# Editing a Minibinder Against a PadR Domain Protein

The target is the transcription regulator PadR N-terminal domain-containing protein.

Target sequence: MRLPLLALLARGPAHGYELKQDLEQLLGSAYPQPNVGQIYVTLGRLEKQGLIEGEDVQQSNRPNKKVYHLTESGREALRAWFEEPEDEPRVRDEFFMKLALAPQTGLADQIALINKQRRQYLNTMRNLSKLAAAENRDNRVAQLLIEGAMLHLQADLDWLERCQEELEELE

Starting minibinder sequence: SEIKRIVRKYRKQMREVRERYRKGEISFEEAIRQLKQIYAEFLAEAKRLPPSAEVAKFVKYFTDDFVYSVDFVEALH

Predicted complex (target, then binder):
């Protein structure tokens, strides 16, 4: 979340609700987005770190609004972020832990866990299909994000099928 | 066991139908028709086995696979 806010401020000064709206427009509704409160907490941390600067803009009959702009250090952090490829693996999810730990507890059946999980993933897939149909075709980044989410869900369903086959053989 | 072999055989066939539908190679109606046919053939073959707790358990597992396969095709439709 920190780096997307810096990137949006690279386009020019903005305040928190504008940044929230800009992020929603850029990424579409399928991408998880923080609420306004989380955005302001993050902006405060970025300001303490010297990556952005806030300036109060006076308003008649209203509380002042804070407008943020990117600093030199913020620009350098953004450049470094774009230069580094992402390398975080996807094996650290909560379901993987449930599957691995279920035999240790005797409180859950692994096949039942898999069936519940694949039903949930199908519901997510159904919702993403609806979002894809409703998304503006000209927002190509949002369309690619929905496509990526669908591809990852398919990979997760394939993995669950492999798990089911292996675990059933052991029974 | 014989029921496990039968389940593996028909699960593969259901997976193939799901993949063909996902790739756009067959219609929604054709995918549903093929899944129903596979399930009917599974039940006919499983019925020939002597009744046992293991057979009943794996028939239930494959019935869940059939329901899942129909839901999969519907989720992409």
């Amino acid at each position: 979340m920190r780096l997307p806010l810096l990137a949006l401020l690279a386009r020019g000064p903005a305040h928190g609700y504008e940044l929230k709206q800009d992020l929603e427009q850029l990424l579409g509704s399928a991408y998880p987005q923080p609420n306004v409160g989380q955005i302001y907490v993050t902006l405060g941390r970025l300001e303490k770190q010297g990556l952005i600067e806030g300036e109060d803009v006076q308003q008649s009959n209203r509380p002042n609004k804070k407008v943020y702009h990117l600093t030199e250090s913020g620009r350098e952090a953004l450049r470094a972020w774009f230069e580094e490829p992402e390398d975080e693996p996807r094996v650290r999810d909560e379901f993987f832990m449930k599957l691995a730990l279920a035999p240790q507890t005797g409180l859950a059946d692994q096949i039942a866990l898999i069936n519940k999980q694949r039903r949930q993933y199908l519901n997510t897939m159904r919702n993403l299909s609806k979002l894809a149909a409703a998304e503006n075709r000209d927002n190509r980044v949002a369309q690619l994000l929905i496509e990526g989410a669908m591809l990852h869900l398919q990979a997760d369903l394939d993995w669950l099928e492999r798990c089911q086959e292996e675990l059933e053989e052991l029974e | 066991s014989e029921i496990k072999r039968i389940v593996r055989k028909y699960r593969k066939q259901m997976r193939e139908v799901r993949e063909r539908y996902r790739k756009g190679e067959i219609s929604f109606e054709e995918a549903i028709r093929q899944l129903k046919q596979i399930y009917a053939e599974f039940l006919a073959e499983a019925k020939r086995l002597p009744p046992s707790a293991e057979v009943a358990k794996f028939v239930k597992y494959f019935t869940d696979d059939f329901v899942y396969s129909v839901d999969f095709v519907e989720a992409l439709h």

All structures and outcomes here are computational predictions, judged where the two proteins meet, rather than measurements.

## Leu76Val

Problem: If I introduce Leu76Val into the binder's third helix, does predicted binding go down?

Solution: No, it holds about steady, so the starting design remains the incumbent, the best so far. Leu76 rests against target Met125, which the shorter valine only grazes. That contact seems to contribute little.

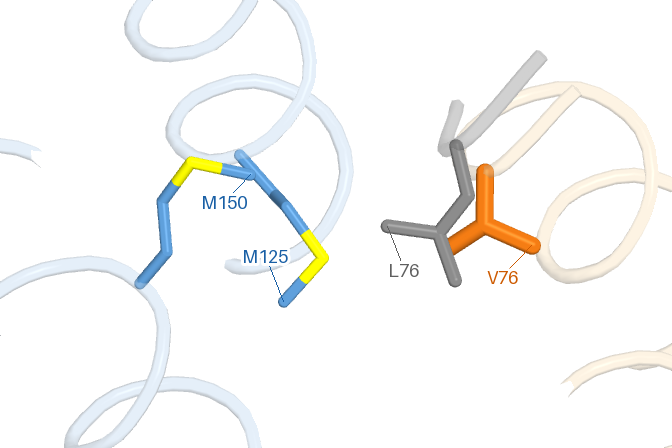
Leu76Val, with the old side chain in gray, the new one in orange, and target Met125 and Met150 in blue. The close-ups each come from a single predicted structure, whose polar contacts are dashed; the text goes by what most predictions agree on, which may be fewer bonds.

## Arg11His

Problem: Would the Arg11His mutant be a stronger or a weaker candidate for binding the target?

Solution: Weaker, the prediction suggests. Arg11, in the binder's first helix, forms a salt bridge with target Glu168. Histidine is shorter and mostly uncharged, so it probably cannot replace that bridge, though the mutant's placement is too uncertain to tell.

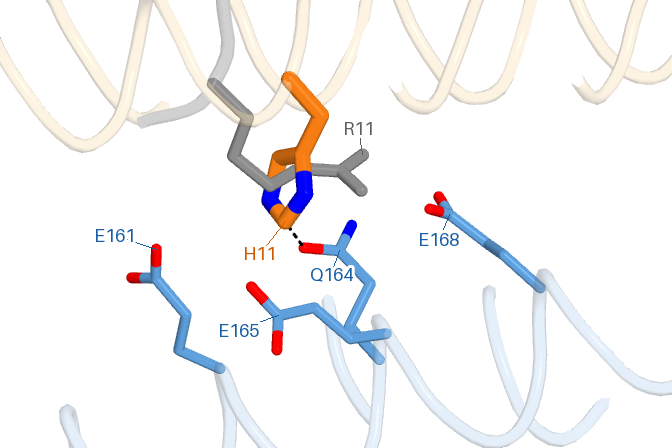
Arg11His, shown with target Glu161, Gln164, Glu165 and Glu168.

## Tyr68Glu

Problem: Is Tyr68Glu expected to be a gain-of-affinity edit?

Solution: No, predicted affinity falls sharply. Tyr68, in the binder's third helix, lies against target Arg118, Leu122 and Leu157, whereas the mutant cannot be positioned reliably. Glutamate could in principle pair with arginine, but it is likely a poor substitute for a ring beside two leucines.

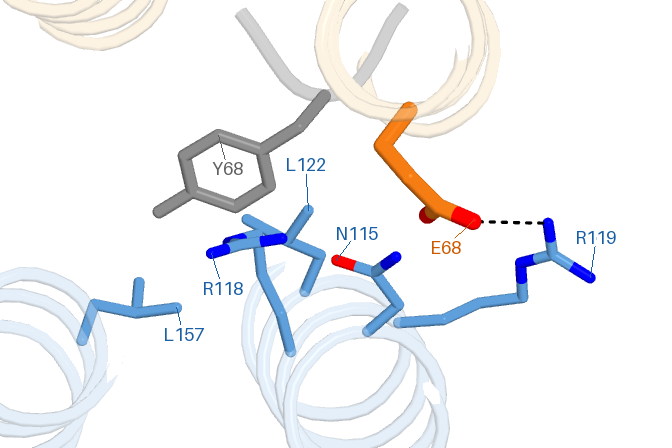
Tyr68Glu, with target residues including Arg118, Leu122 and Leu157.

## Ala75Trp

Problem: Does Ala75Trp strengthen or weaken the modelled complex?

Solution: It weakens it. Ala75, near the binder's C-terminus, touches target Arg126. Tryptophan keeps that contact, reaches target Leu122 and Met125, and hydrogen bonds to target Ser129. Binder Tyr61 also gains a hydrogen bond to target Asp109, while binder Leu76 loses touch with target Met125. The added contacts bring no net benefit, perhaps because the bulky ring is hard to accommodate.

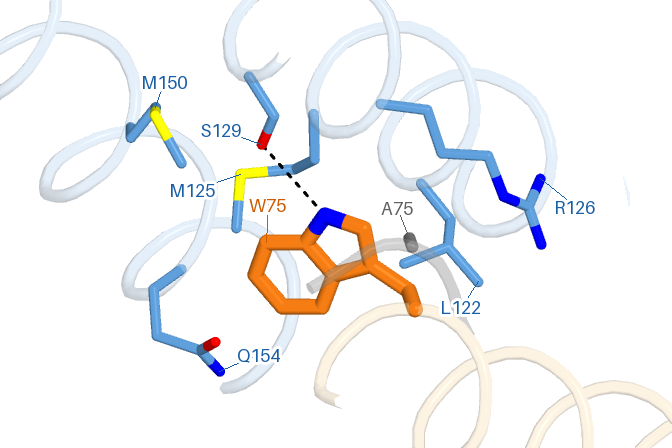
Ala75Trp, with target residues including Leu122, Met125, Arg126 and Ser129.

## Phe58Trp

Problem: If I introduce Phe58Trp into the binder's third helix, does computed binding drop?

Solution: No, it stays about level. Like phenylalanine, tryptophan leans on target Glu168, and it also reaches target Glu171. Among other shifts, binder Arg11 gains a salt bridge to target Glu161 but nears the like-charged target Arg118, and binder Tyr61 and Asp65 lose hydrogen bonds. Gains and losses may cancel, and the incumbent keeps Phe58.

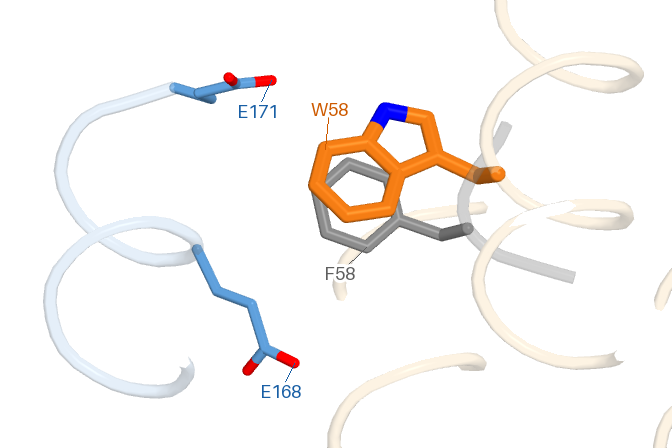
Phe58Trp beside target Glu168 and Glu171.

## Arg11Val

Problem: Would Arg11Val make the binder a stronger or a weaker candidate?

Solution: Weaker, by prediction. Valine cannot form arginine's salt bridge to target Glu168, and no trustworthy bound arrangement emerges. Together with the histidine mutant, this suggests that the position needs length, positive charge or both.

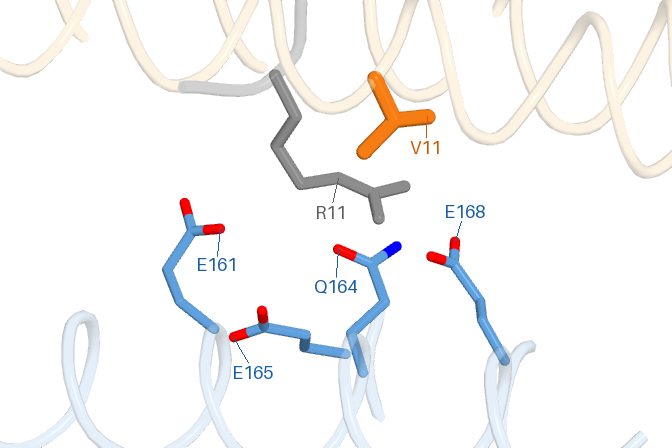
Arg11Val, shown with target Glu161, Gln164, Glu165 and Glu168.

## Tyr68Gln

Problem: Does the binder gain predicted affinity from Tyr68Gln?

Solution: No, it loses a great deal. Tyrosine's contacts with target Arg118, Leu122 and Leu157 give way to an uncertain fit. Glutamine is neutral, so glutamate's charge is unlikely to be the whole explanation for the earlier drop. Both edits remove the aromatic ring.

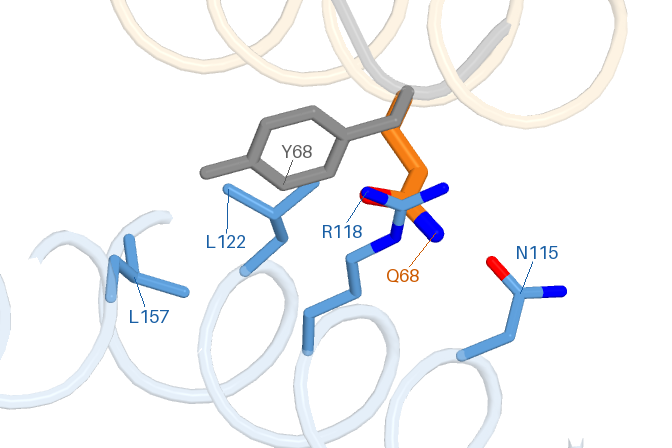
Tyr68Gln overlaid on the incumbent's pose, with target Asn115, Arg118, Leu122 and Leu157.

## Phe58Asn

Problem: Does Phe58Asn strengthen or weaken the predicted complex?

Solution: It weakens it. Binder Phe58 sits against target Glu168, but with asparagine the binding geometry is in doubt. Since tryptophan is tolerated, a broad ring covering the glutamate's methylene groups may be what matters here.

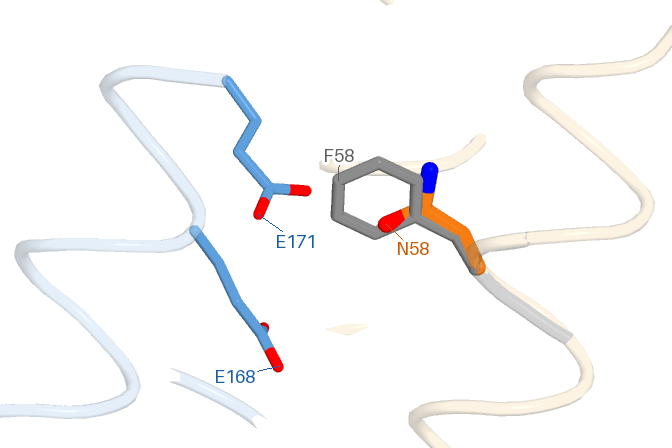
Phe58Asn overlaid on the incumbent's pose, with target Glu168 and Glu171.

## Ala75Arg

Problem: If I put Ala75Arg into the binder, does predicted binding go down?

Solution: Yes, it drops. Alanine's contact with target Arg126 gives way to a complex too uncertain to interpret. Repulsion between the arginines is plausible, but neutral tryptophan also hurts, so size may be the shared difficulty.

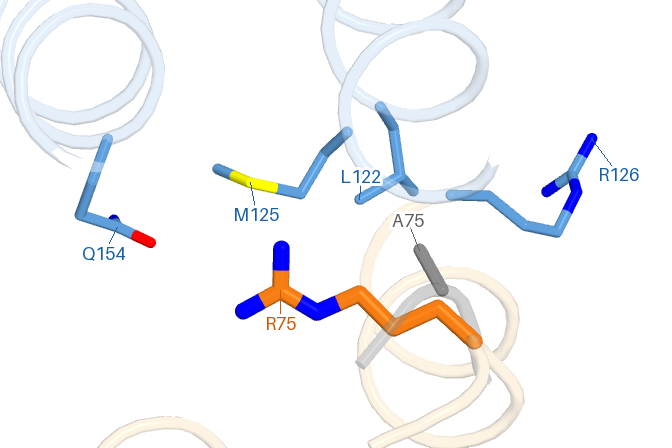
Ala75Arg, shown with target Leu122, Met125, Arg126 and Gln154.

## Arg18Val

Problem: Would Arg18Val, in the binder's first helix, give a stronger or a weaker candidate?

Solution: Neither; it is predicted to be roughly equivalent, and the incumbent stands. Arg18 forms a salt bridge with target Glu161, while valine finds no lasting partner. Binder Tyr61 gains a hydrogen bond to target Asp109, and binder Leu76 leaves target Met125. The bridge may be dispensable because binder Arg15 pairs with the same glutamate.

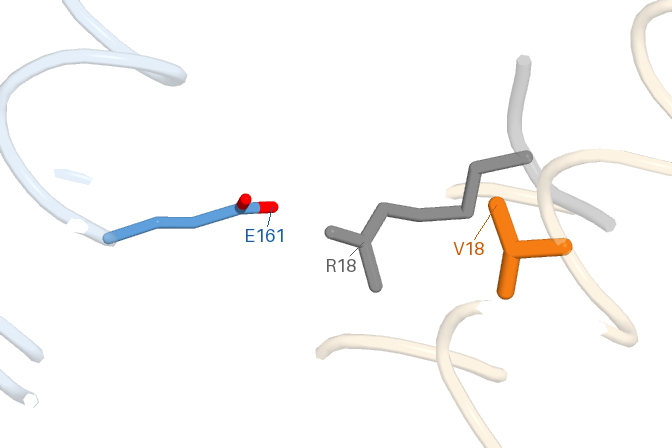
Arg18Val, shown with target Glu161.

## Tyr68Phe

Problem: Is Tyr68Phe expected to be a gain-of-affinity edit?

Solution: Yes, predicted affinity improves, and this mutant becomes the incumbent. Phenylalanine keeps the ring's contacts with target Arg118, Leu122 and Leu157. Binder Lys4 adds a hydrogen bond to the backbone of target Glu168, and binder Arg11 settles against target Glu161. The pocket probably favors a ring without the hydroxyl, since burying an unpaired polar group is costly.

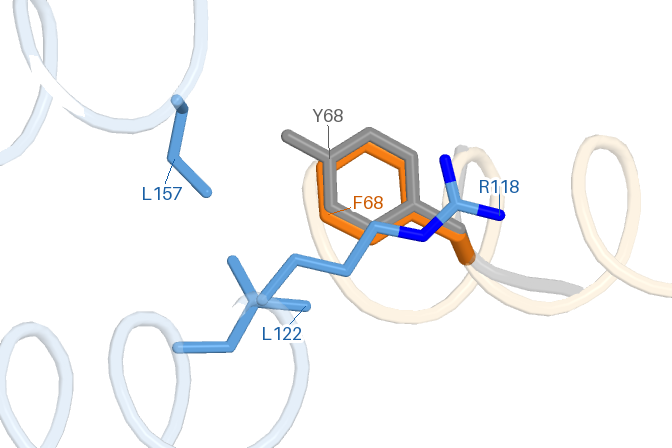
Tyr68Phe beside target Arg118, Leu122 and Leu157.

## Phe68Thr

Problem: Does Phe68Thr strengthen or weaken the new incumbent's modelled complex?

Solution: It weakens it greatly, so the binder keeps Phe68. The mutant has no dependable placement, and threonine is probably too small and polar to span target Arg118, Leu122 and Leu157 as the ring does.

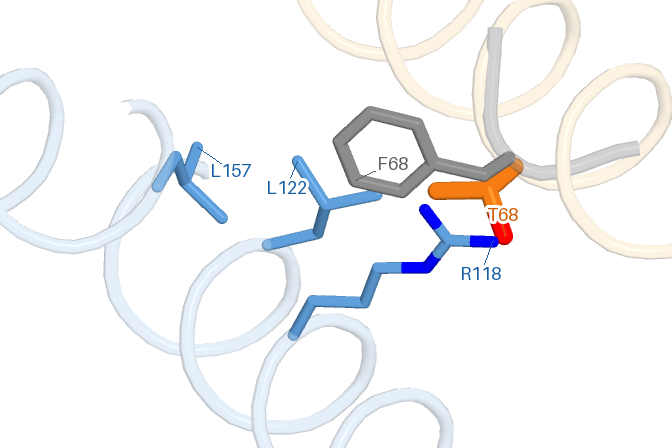
Phe68Thr overlaid on the incumbent's pose, with target Arg118, Leu122 and Leu157.

## Tyr61Arg

Problem: If I introduce Tyr61Arg into the binder's third helix, does predicted binding go down?

Solution: No, it goes up substantially, and Arg61 joins Phe68 in the incumbent. Tyrosine lies against target Ile111, Glu168 and Glu171, hydrogen bonding to the last. Arginine still nestles against the first two and forms salt bridges with both glutamates. Its hydrocarbon stem and positive tip appear well matched to this partly nonpolar, strongly acidic patch.

Elsewhere, binder Arg11 takes over from binder Arg15 in bridging to target Glu165, and binder Glu19 gains a hydrogen bond to target Gln154. Hydrogen bonds from binder Lys4 to the backbone of target Glu169, and from binder Asp64 to target Asn115, are lost.

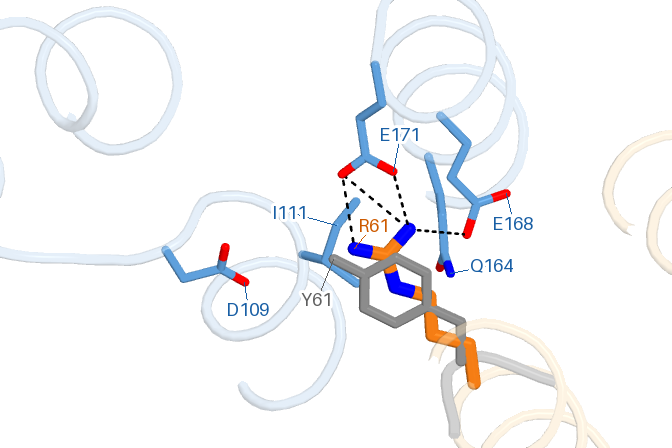
Tyr61Arg, with target residues including Ile111, Glu168 and Glu171.

## Arg61Glu

Problem: Would the Arg61Glu mutant be a stronger or a weaker candidate for binding?

Solution: Much weaker, the prediction indicates, so Arg61 stays. The salt bridges to target Glu168 and Glu171 are replaced by a negative charge close to both. Repulsion and the lost bridges likely outweigh a new contact between binder Arg8 and target Glu169.

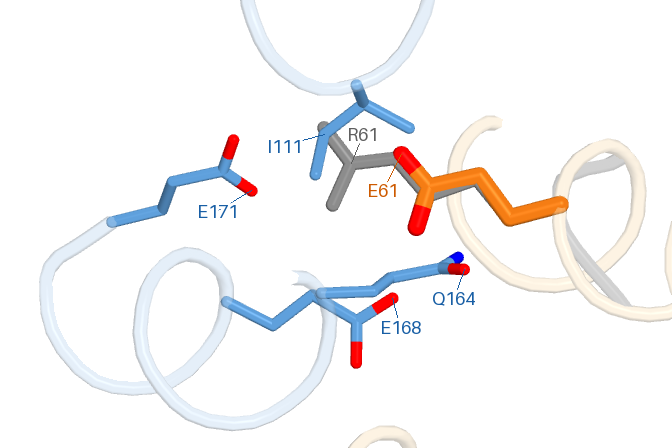
Arg61Glu, shown with target Ile111, Gln164, Glu168 and Glu171.

## Lys57Asp

Problem: Does Lys57Asp, in the binder's third helix, bring a gain in computed affinity?

Solution: No, it is essentially unchanged, and the incumbent keeps Lys57. Lysine forms a salt bridge with target Glu171, while aspartate makes no consistent contact. This charge reversal may be tolerated because the short side chain stays clear of the target, with binder Arg61 still serving that glutamate.

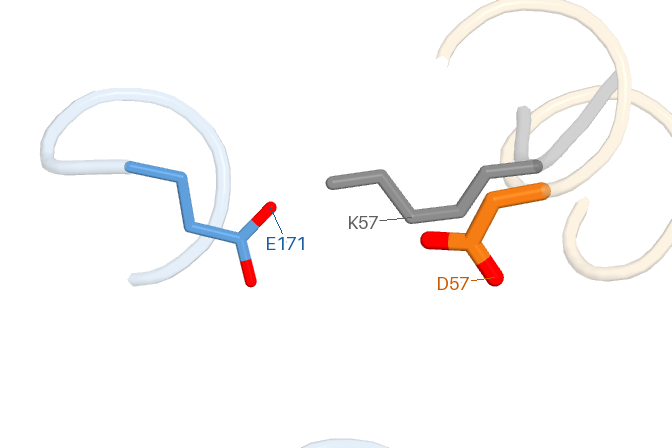
Lys57Asp, shown with target Glu171.

## Tyr61Arg and Tyr68Phe Together

The best design overall carries Tyr61Arg and Tyr68Phe. It is predicted to bind far better than the starting design, and its interface is modelled with confidence.

Final sequence: SEIKRIVRKYRKQMREVRERYRKGEISFEEAIRQLKQIYAEFLAEAKRLPPSAEVAKFVKRFTDDFVFSVDFVEALH

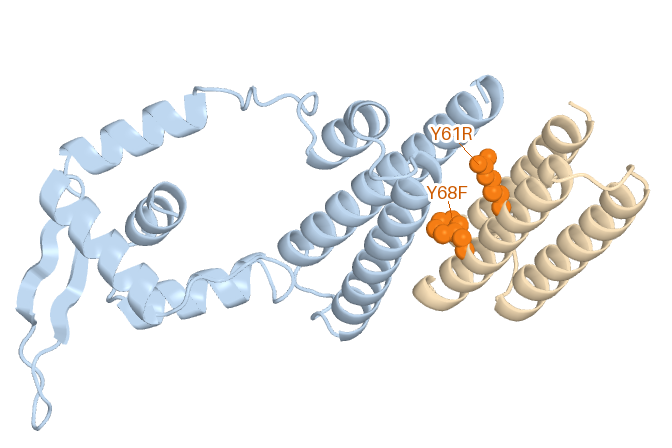
The final complex, with the target in pale blue, the binder in pale orange, and the Tyr61Arg and Tyr68Phe side chains as orange spheres.

## What This Target Wants From a Binder

The predictions favor an aromatic ring at binder position 68, phenylalanine over tyrosine, against target Arg118, Leu122 and Leu157. They favor arginine at binder position 61, facing target Glu168 and Glu171, and at position 11, facing target Glu165 and Glu168. Among the residues tried, binder position 58 does best with an aromatic side chain and position 75 with alanine.

Binder Phe72 adds nonpolar packing, and binder Arg8, Arg15 and Asp65 add salt bridges, though no mutant tests them. Binder Arg18, Lys57 and Leu76 each tolerate the one replacement tried.

The predictions argue against small or polar replacements for the binder's rings at 58 and 68, short neutral residues at 11, bulk at 75, and negative charge at 61.